Redesigning an antibody against a DUF86 protein

The target is a DUF86 domain-containing protein from Sphingomonas: MSFDRIESRLHHIVDNADRISVYLDGYDYDRFRADQLVADAVERCIERISEAVVQIGAQAVAALALPVPFNDVRSLGNRLRHEYSRIDAQVIYDTARTDIPALRDAAQRALEN

The starting antibody Fv, its heavy (HC) and light (LC) chains each numbered sequentially: VH: EVQLVQSGAEVKKPGSSVKVSCKASGGTSSTGGISWVRQAPGQGLEWMGVILPEEGIFNYAQKFQGRVTITADESTSTAYMELSSLRSEDTAVYYCARRGNDPAGGFSWGQGTLVTVSS VL: NFMLTQPHSVSESPGKTVTISCTRSSGSIGDQFVQWYQQRPGSAPTTVIYENKKRPSGVPDRFSGSIDSSSNSASLTISGLKTEDEADYYCQSQDNSSNTYVFGGGTKLTVL

Predicted complex (target, then binder):
Amino acid sequence: MSFDRIESRLHHIVDNADRISVYLDGYDYDRFRADQLVADAVERCIERISEAVVQIGAQAVAALALPVPFNDVRSLGNRLRHEYSRIDAQVIYDTARTDIPALRDAAQRALEN
Amino acid sequence: EVQLVQSGAEVKKPGSSVKVSCKASGGTSSTGGISWVRQAPGQGLEWMGVILPEEGIFNYAQKFQGRVTITADESTSTAYMELSSLRSEDTAVYYCARRGNDPAGGFSWGQGTLVTVSS
Amino acid sequence: NFMLTQPHSVSESPGKTVTISCTRSSGSIGDQFVQWYQQRPGSAPTTVIYENKKRPSGVPDRFSGSIDSSSNSASLTISGLKTEDEADYYCQSQDNSSNTYVFGGGTKLTVL
């Protein structure tokens, strides 16, 4: 995959992470788990981020120092895409509040270099 | 605070379709989605569907699946509800509603659009 | 799916307090937010309570919302009733499993 295609995927990571930040403004966990529309919106953004990470690939993820447990992000995205048993709202919320901001910042750094 | 302005009243024949518009102005981003709710004369509120098109979310009440389509045009900040195969029991006031962000609260409601279905 | 059941009508005198119930038929009332809407004749609904107990800007603090898990219900309480409070009131909640919204049947409040 050329760097131009990796760059496109990095933009997708930043854009979807920024959308998650907007959706979660003012949301603690109790508010999040009681608001299914926001939860679904956040899940859709995480699914797109996971797909972008998978398309970048494990080697390039490591070379760009993206702070993601690659297999965990891929596994979560696969579960979201298949729409089987609901994922624990706490897992989605914690991913959105901790892992996604760190990944966003690293993806932005990679785009600036 | 978002303001929602809907298109005018319509008179339709059974079997036809109607498309009602809802233009948003003011307020914050579209994080709350856009819902459509109707109210038959003398009856209560009935939810028809909600969209959050930026996220690919299009949820319709089961009663209306197959007959209702809700869309949005981001460039004009306008949402649309189209109801097909109209029947006399579809005579109602149709409201668009958008869930507000804090502190706007619950739904902000359009003024309503009367759709009358008569032969 | 579930239903939200409200009394068809309630009445009370000016200055008194009224409570309008909203009982959920299945699933927990506390798992999803409950909203309350006021609708005066000929007008669009307006929000008086959102997220169980929050008031939008401009709604007086004599309007309050609560959740009772033991009866699986929400309540709208209006104290210091005024004649202008005469309206229809609707509760609304969300179906967690289908991301769909459900309205109660509505309650006509008469202020005598």

None of these antibodies has been made or tested, so all structures and binding effects are predictions.

1. LC Q32V replaces a glutamine that brushes target Arg33 through Gln36. Is this a better binder than the parent, our starting design? No, it is predicted to be about equal. Valine only grazes target Ala34, suggesting that the glutamine contributes little. The parent stays.

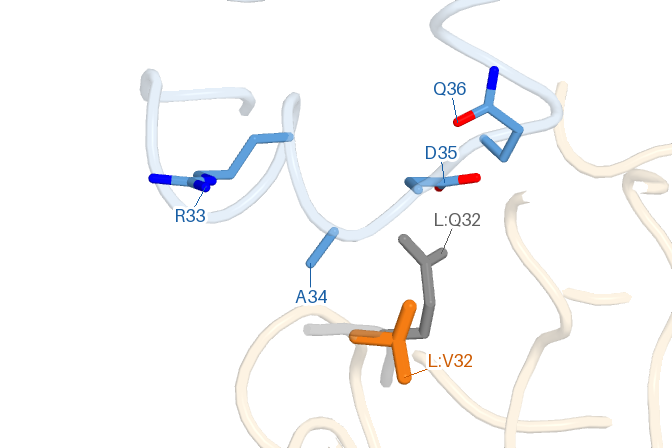
LC Q32V, with the old side chain gray, the new one orange, and target Arg33 through Gln36 blue. In every panel, a dashed line is a polar contact in that particular model; the discussion ignores those that don't recur across predictions.

2. HC S29I changes a serine with no lasting contact, LC F33Y a ring against target Arg31 and Ala34, and LC N99P an asparagine that touches target Gln36 and Leu37 and hydrogen-bonds to Asp40. Worth it? Not for binding: no change is expected, and the parent stands. Tyrosine and proline preserve their predecessors' packing. The Asp40 bond disappears while LC Asn96 gains one to target Gln36, perhaps an even trade.

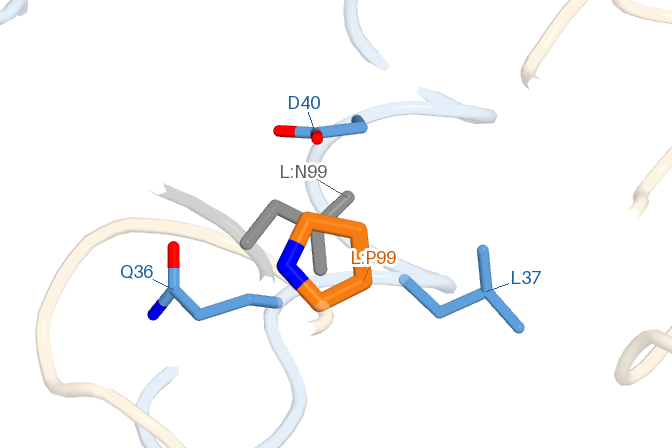
LC N99P beside target Gln36, Leu37 and Asp40.

3. HC E55T replaces a CDR-H2 glutamate that forms salt bridges with target Arg19 and Arg48, hydrogen-bonds to Tyr23 and rests against Ala41 and Arg44. Tighter or looser? Far looser, by prediction, so it is dropped. No reliable bound arrangement emerges. Short, neutral threonine probably cannot satisfy this arginine-rich patch.

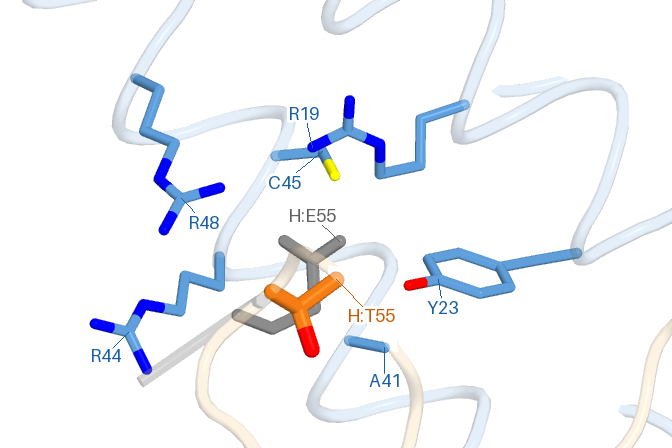
HC E55T among target Arg19, Tyr23, Arg44 and Arg48.

4. HC G56D alters a glycine whose backbone bonds to target Arg44, while HC A104P and G105F alter CDR-H3 residues with no stable contacts. Does this beat the parent? Yes, predicted binding improves, and all three carry forward. HC Asp56 keeps the backbone bond, HC Pro104 meets target Arg31, and HC Phe105 lies across target Arg31, Ala34 and Asp35. Burying more surface plausibly helps, since even charged side chains offer carbon for a ring to rest on, but no replacement can be credited alone.

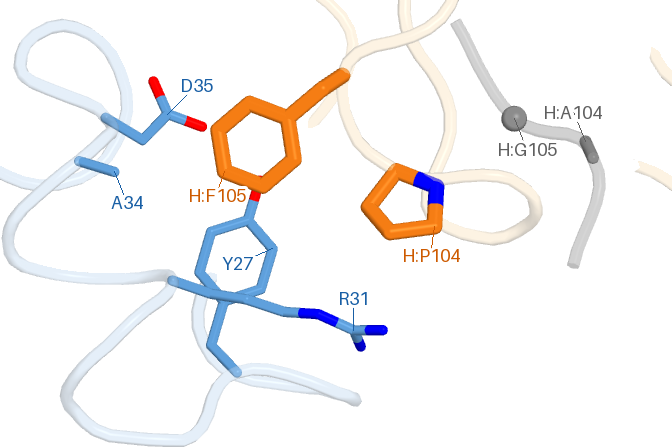
HC G105F and A104P near target Arg31, Ala34 and Asp35, with the old binder overlaid on the new pose.

5. HC E55K reverses the charge facing target Arg19 and Arg48, HC D56G restores glycine beside target Arg44, and HC I57H replaces an isoleucine against target Asp40, Ala41 and Arg44. Worth making? Probably not; binding is predicted to fall sharply, and the parent remains. There is no trustworthy pose to inspect, though repulsion between lysine and the arginines is a likely contributor.

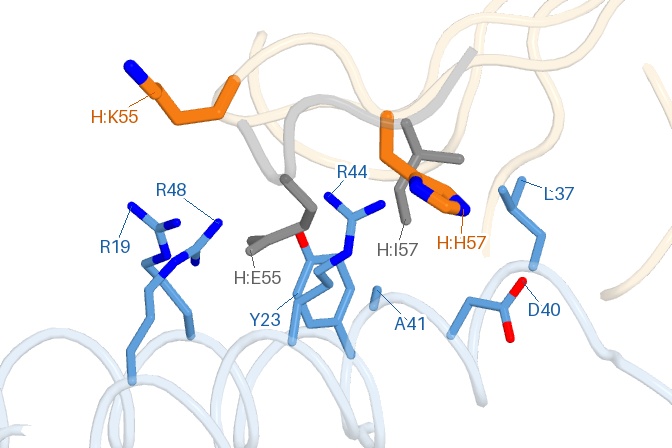
HC E55K and I57H overlaid on the earlier design's pose, near target Arg19, Asp40, Arg44 and Arg48.

6. HC S29N changes the idle serine, HC E54K a residue whose backbone bonds to target Arg19, and HC R99L an arginine paired with target Asp35. Does the grip tighten or loosen? Neither, really, in the prediction, so the parent is kept. Lysine and leucine only skim the target, and HC Asn29 stays unengaged. The Asp35 salt bridge appears dispensable, at least in this combination.

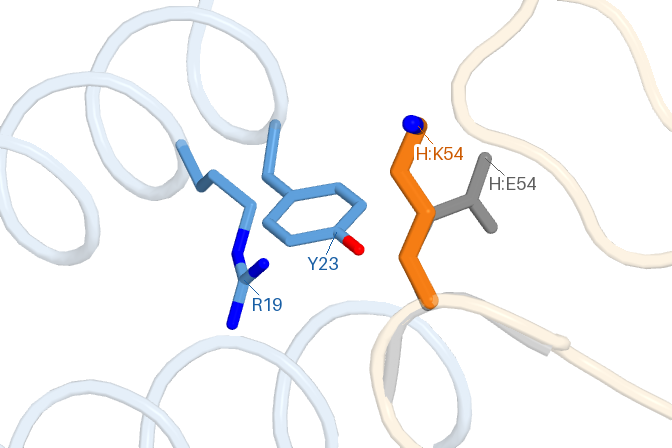
HC E54K beside target Arg19 and Tyr23.

7. HC T31I replaces a threonine against target Val22 and Tyr23, HC E55I the glutamate bridging target Arg19 and Arg48, and HC P104H the proline on target Arg31. Is this an improvement? No, it is predicted to bind far worse and is discarded. HC Ile55 still packs but cannot form salt bridges, HC Ile31 loses steady contact, and HC Phe105 sheds some packing. These losses apparently outweigh new bonds, including HC His104 to target Arg31 and HC Asp56 to target Arg48.

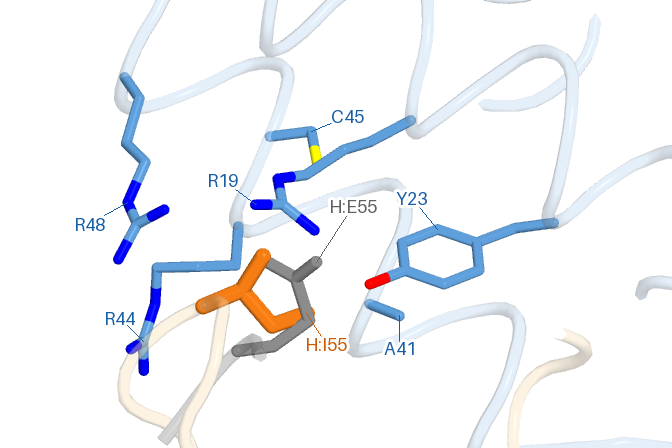
HC E55I among target Arg19, Tyr23, Ala41 and Arg48.

8. HC E55D shortens that same glutamate, LC F33V removes the ring on target Arg31 and Ala34, and LC N99T replaces the asparagine bonded to target Asp40. A worthwhile trade? Probably not; predicted binding falls, and the parent stays. Aspartate retains both salt bridges, but valine scarcely reaches Ala34 and threonine packs without the Asp40 bond. Either the acid's shorter reach or the LC losses could be responsible.

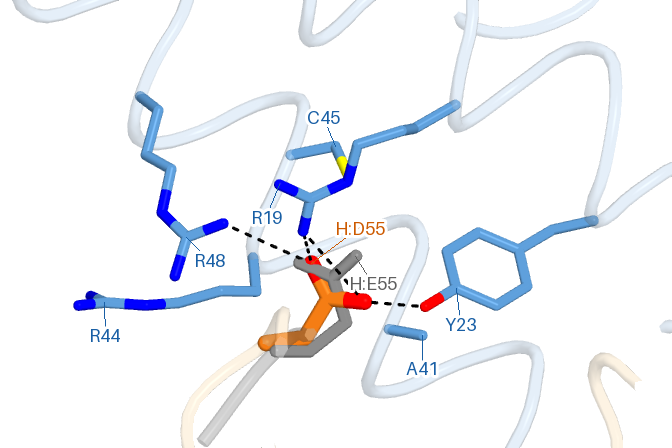
HC E55D with target Arg19, Tyr23, Arg44 and Arg48.

9. HC T31F changes the threonine on target Val22 and Tyr23, HC E54D the backbone partner of target Arg19, and HC N101I an asparagine bonded to target Asp25's backbone. Stronger or weaker binding? Weaker, as modelled, so none is kept. Aspartate preserves its backbone bond, but phenylalanine finds no lasting contact and isoleucine's side chain cannot hydrogen-bond. HC position 31 may suit a small residue, as both larger ones disengage.

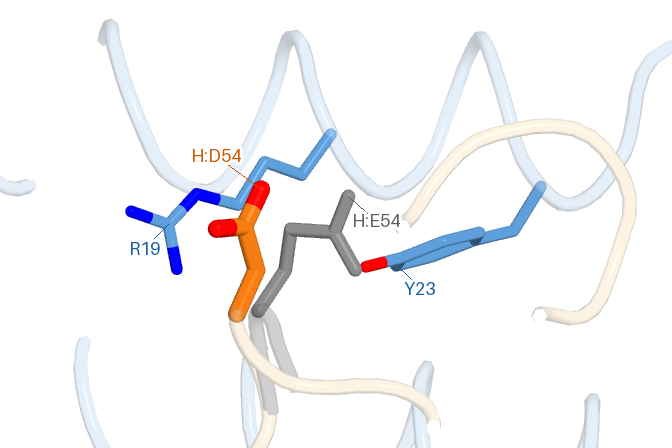
HC E54D next to target Arg19 and Tyr23.

10. HC L52P replaces a leucine against target Tyr23 and Leu37, HC N101M the asparagine bonded to target Asp25, and LC Y101N a tyrosine grazing target Leu37. Would you back this over the parent? The prediction is for far worse binding, so the parent holds. No dependable pose results. Proline might distort CDR-H2, though the other replacements cannot be cleared.

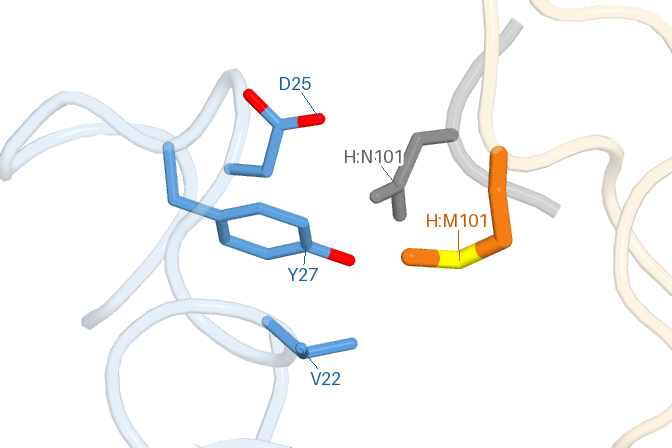
HC N101M overlaid on the earlier design's pose, near target Val22, Asp25 and Tyr27.

11. HC E54A trims the backbone partner of target Arg19, HC N101H changes the partner of target Asp25, and LC Q32R lengthens a residue just reaching target Ala34. Worth adopting? Not for binding, which is expected to stay level, leaving the parent in place. Histidine keeps the Asp25 bond and meets target Tyr23 and Tyr27, while arginine bonds to target Arg33's backbone. Lost contacts with target Arg44 may offset these additions.

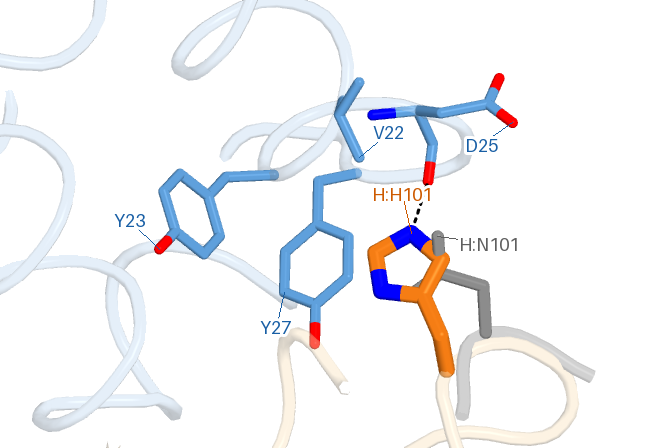
HC N101H beside target Tyr23, Asp25 and Tyr27.

12. HC S29I, now alone, replaces the serine that has no steady partner. Tighter or looser? Neither, in the model, and it is not retained. Isoleucine also fails to engage, so its hydrophobic surface probably has nothing on the target to cover.

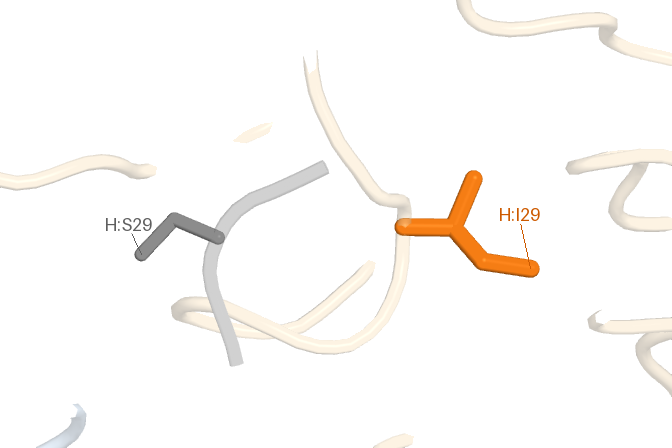
HC S29I, with the old binder overlaid on the new pose and no target residue close enough to draw.

13. HC L52W enlarges the leucine on target Tyr23 and Leu37, HC E54Q neutralizes the residue by target Arg19, and HC F105G removes the ring over target Arg31, Ala34 and Asp35. Is this the better binder? No, computed binding is far worse, and the parent remains. Tryptophan additionally reaches target Val38 and Ala41, but the antibody shifts and glycine hardly touches Arg31. Crowding, the missing ring or both may be responsible.

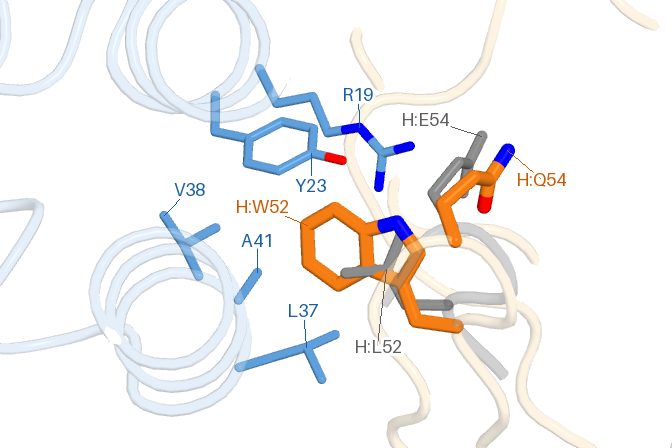
HC L52W and E54Q near target Arg19, Tyr23, Leu37 and Val38.

14. LC N99P, by itself, replaces the asparagine touching target Gln36 and bonded to Asp40. Worth it? Probably, yes: a gain in binding is predicted, and this becomes the parent. Proline gives up the Asp40 bond but sits against target Gln36 and Leu37, while LC Gln94 gains packing and a hydrogen bond with Gln36. Proline may steady CDR-L3. Since it brings no net gain in trial 2, its benefit seems to depend on the surrounding sequence.

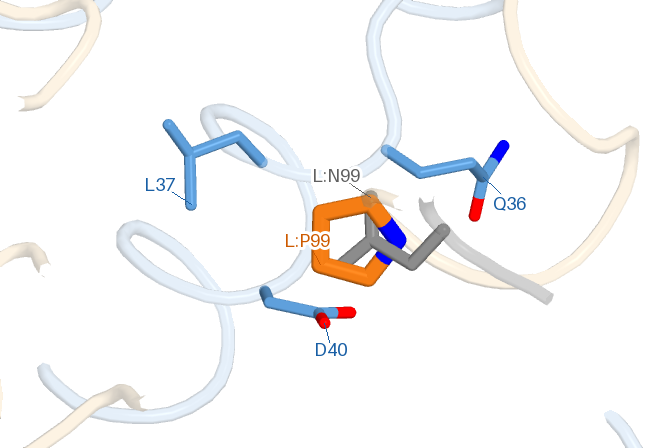
LC N99P with target Gln36, Leu37 and Asp40.

15. HC S29I revisits the unengaged serine, LC Q32V replaces a glutamine now resting on target Ala34, and LC S97G a serine grazing target Gln36. Firmer or weaker binding? Neither is predicted, so the parent stands. Isoleucine stays out of steady contact, and valine and glycine touch only lightly, suggesting that these are peripheral positions.

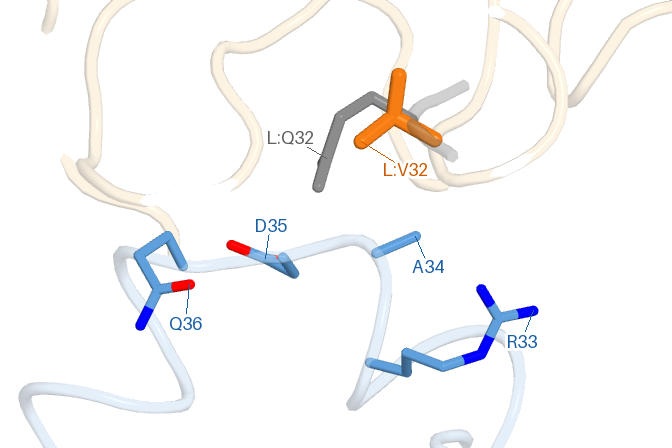
LC Q32V beside target Arg33 through Gln36.

16. HC E54A and LC N96K change residues whose backbones bond to target Arg19 and Gln36 respectively, and LC S97G trims the serine near Gln36. Anything to gain? No change in binding is expected, and the parent is kept. Alanine preserves the Arg19 bond, which presumably needs no particular side chain. Lysine loses contact at little apparent cost.

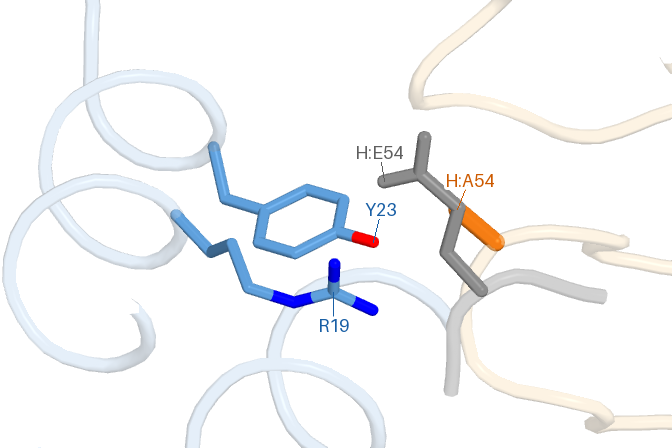
HC E54A near target Arg19 and Tyr23.

The best design carries HC G56D, A104P and G105F with LC N99P. It is predicted to bind better than the start, with moderate confidence in its modelled interface.

Its sequence is: VH: EVQLVQSGAEVKKPGSSVKVSCKASGGTSSTGGISWVRQAPGQGLEWMGVILPEEDIFNYAQKFQGRVTITADESTSTAYMELSSLRSEDTAVYYCARRGNDPPFGFSWGQGTLVTVSS VL: NFMLTQPHSVSESPGKTVTISCTRSSGSIGDQFVQWYQQRPGSAPTTVIYENKKRPSGVPDRFSGSIDSSSNSASLTISGLKTEDEADYYCQSQDNSSPTYVFGGGTKLTVL

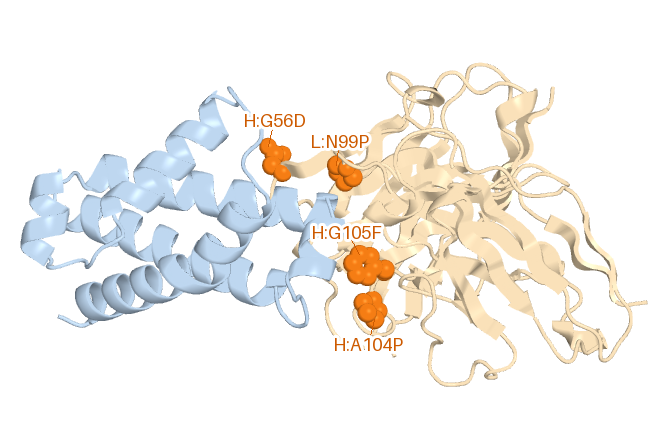
The final complex, with the target pale blue, the binder pale orange, and side chains that differ from the start as orange spheres.

What does this target want? The predictions favor glutamate at HC 55, where a long acidic side chain reaches target Arg19, Tyr23 and Arg48. Threonine alone is enough to cause a large predicted loss, and every other variant that replaces this glutamate also fares worse. Around it, they favor small HC Thr31 and medium hydrophobic HC Leu52 and Ile57, although that evidence comes from combined replacements.

Along target Arg31 to Leu37, the predictions favor rings that pack: HC Pro104 and Phe105 (introduced together with HC Asp56), LC Phe33 and, in this background, LC Pro99. HC 29 and 54 and LC 32 and 97 appear tolerant but show no benefit from the changes tried.

The models argue against neutral or positive residues at HC 55 and, less directly, against proline or tryptophan at HC 52, bulk at HC 31, and stripping the rings from HC 105 or LC 33.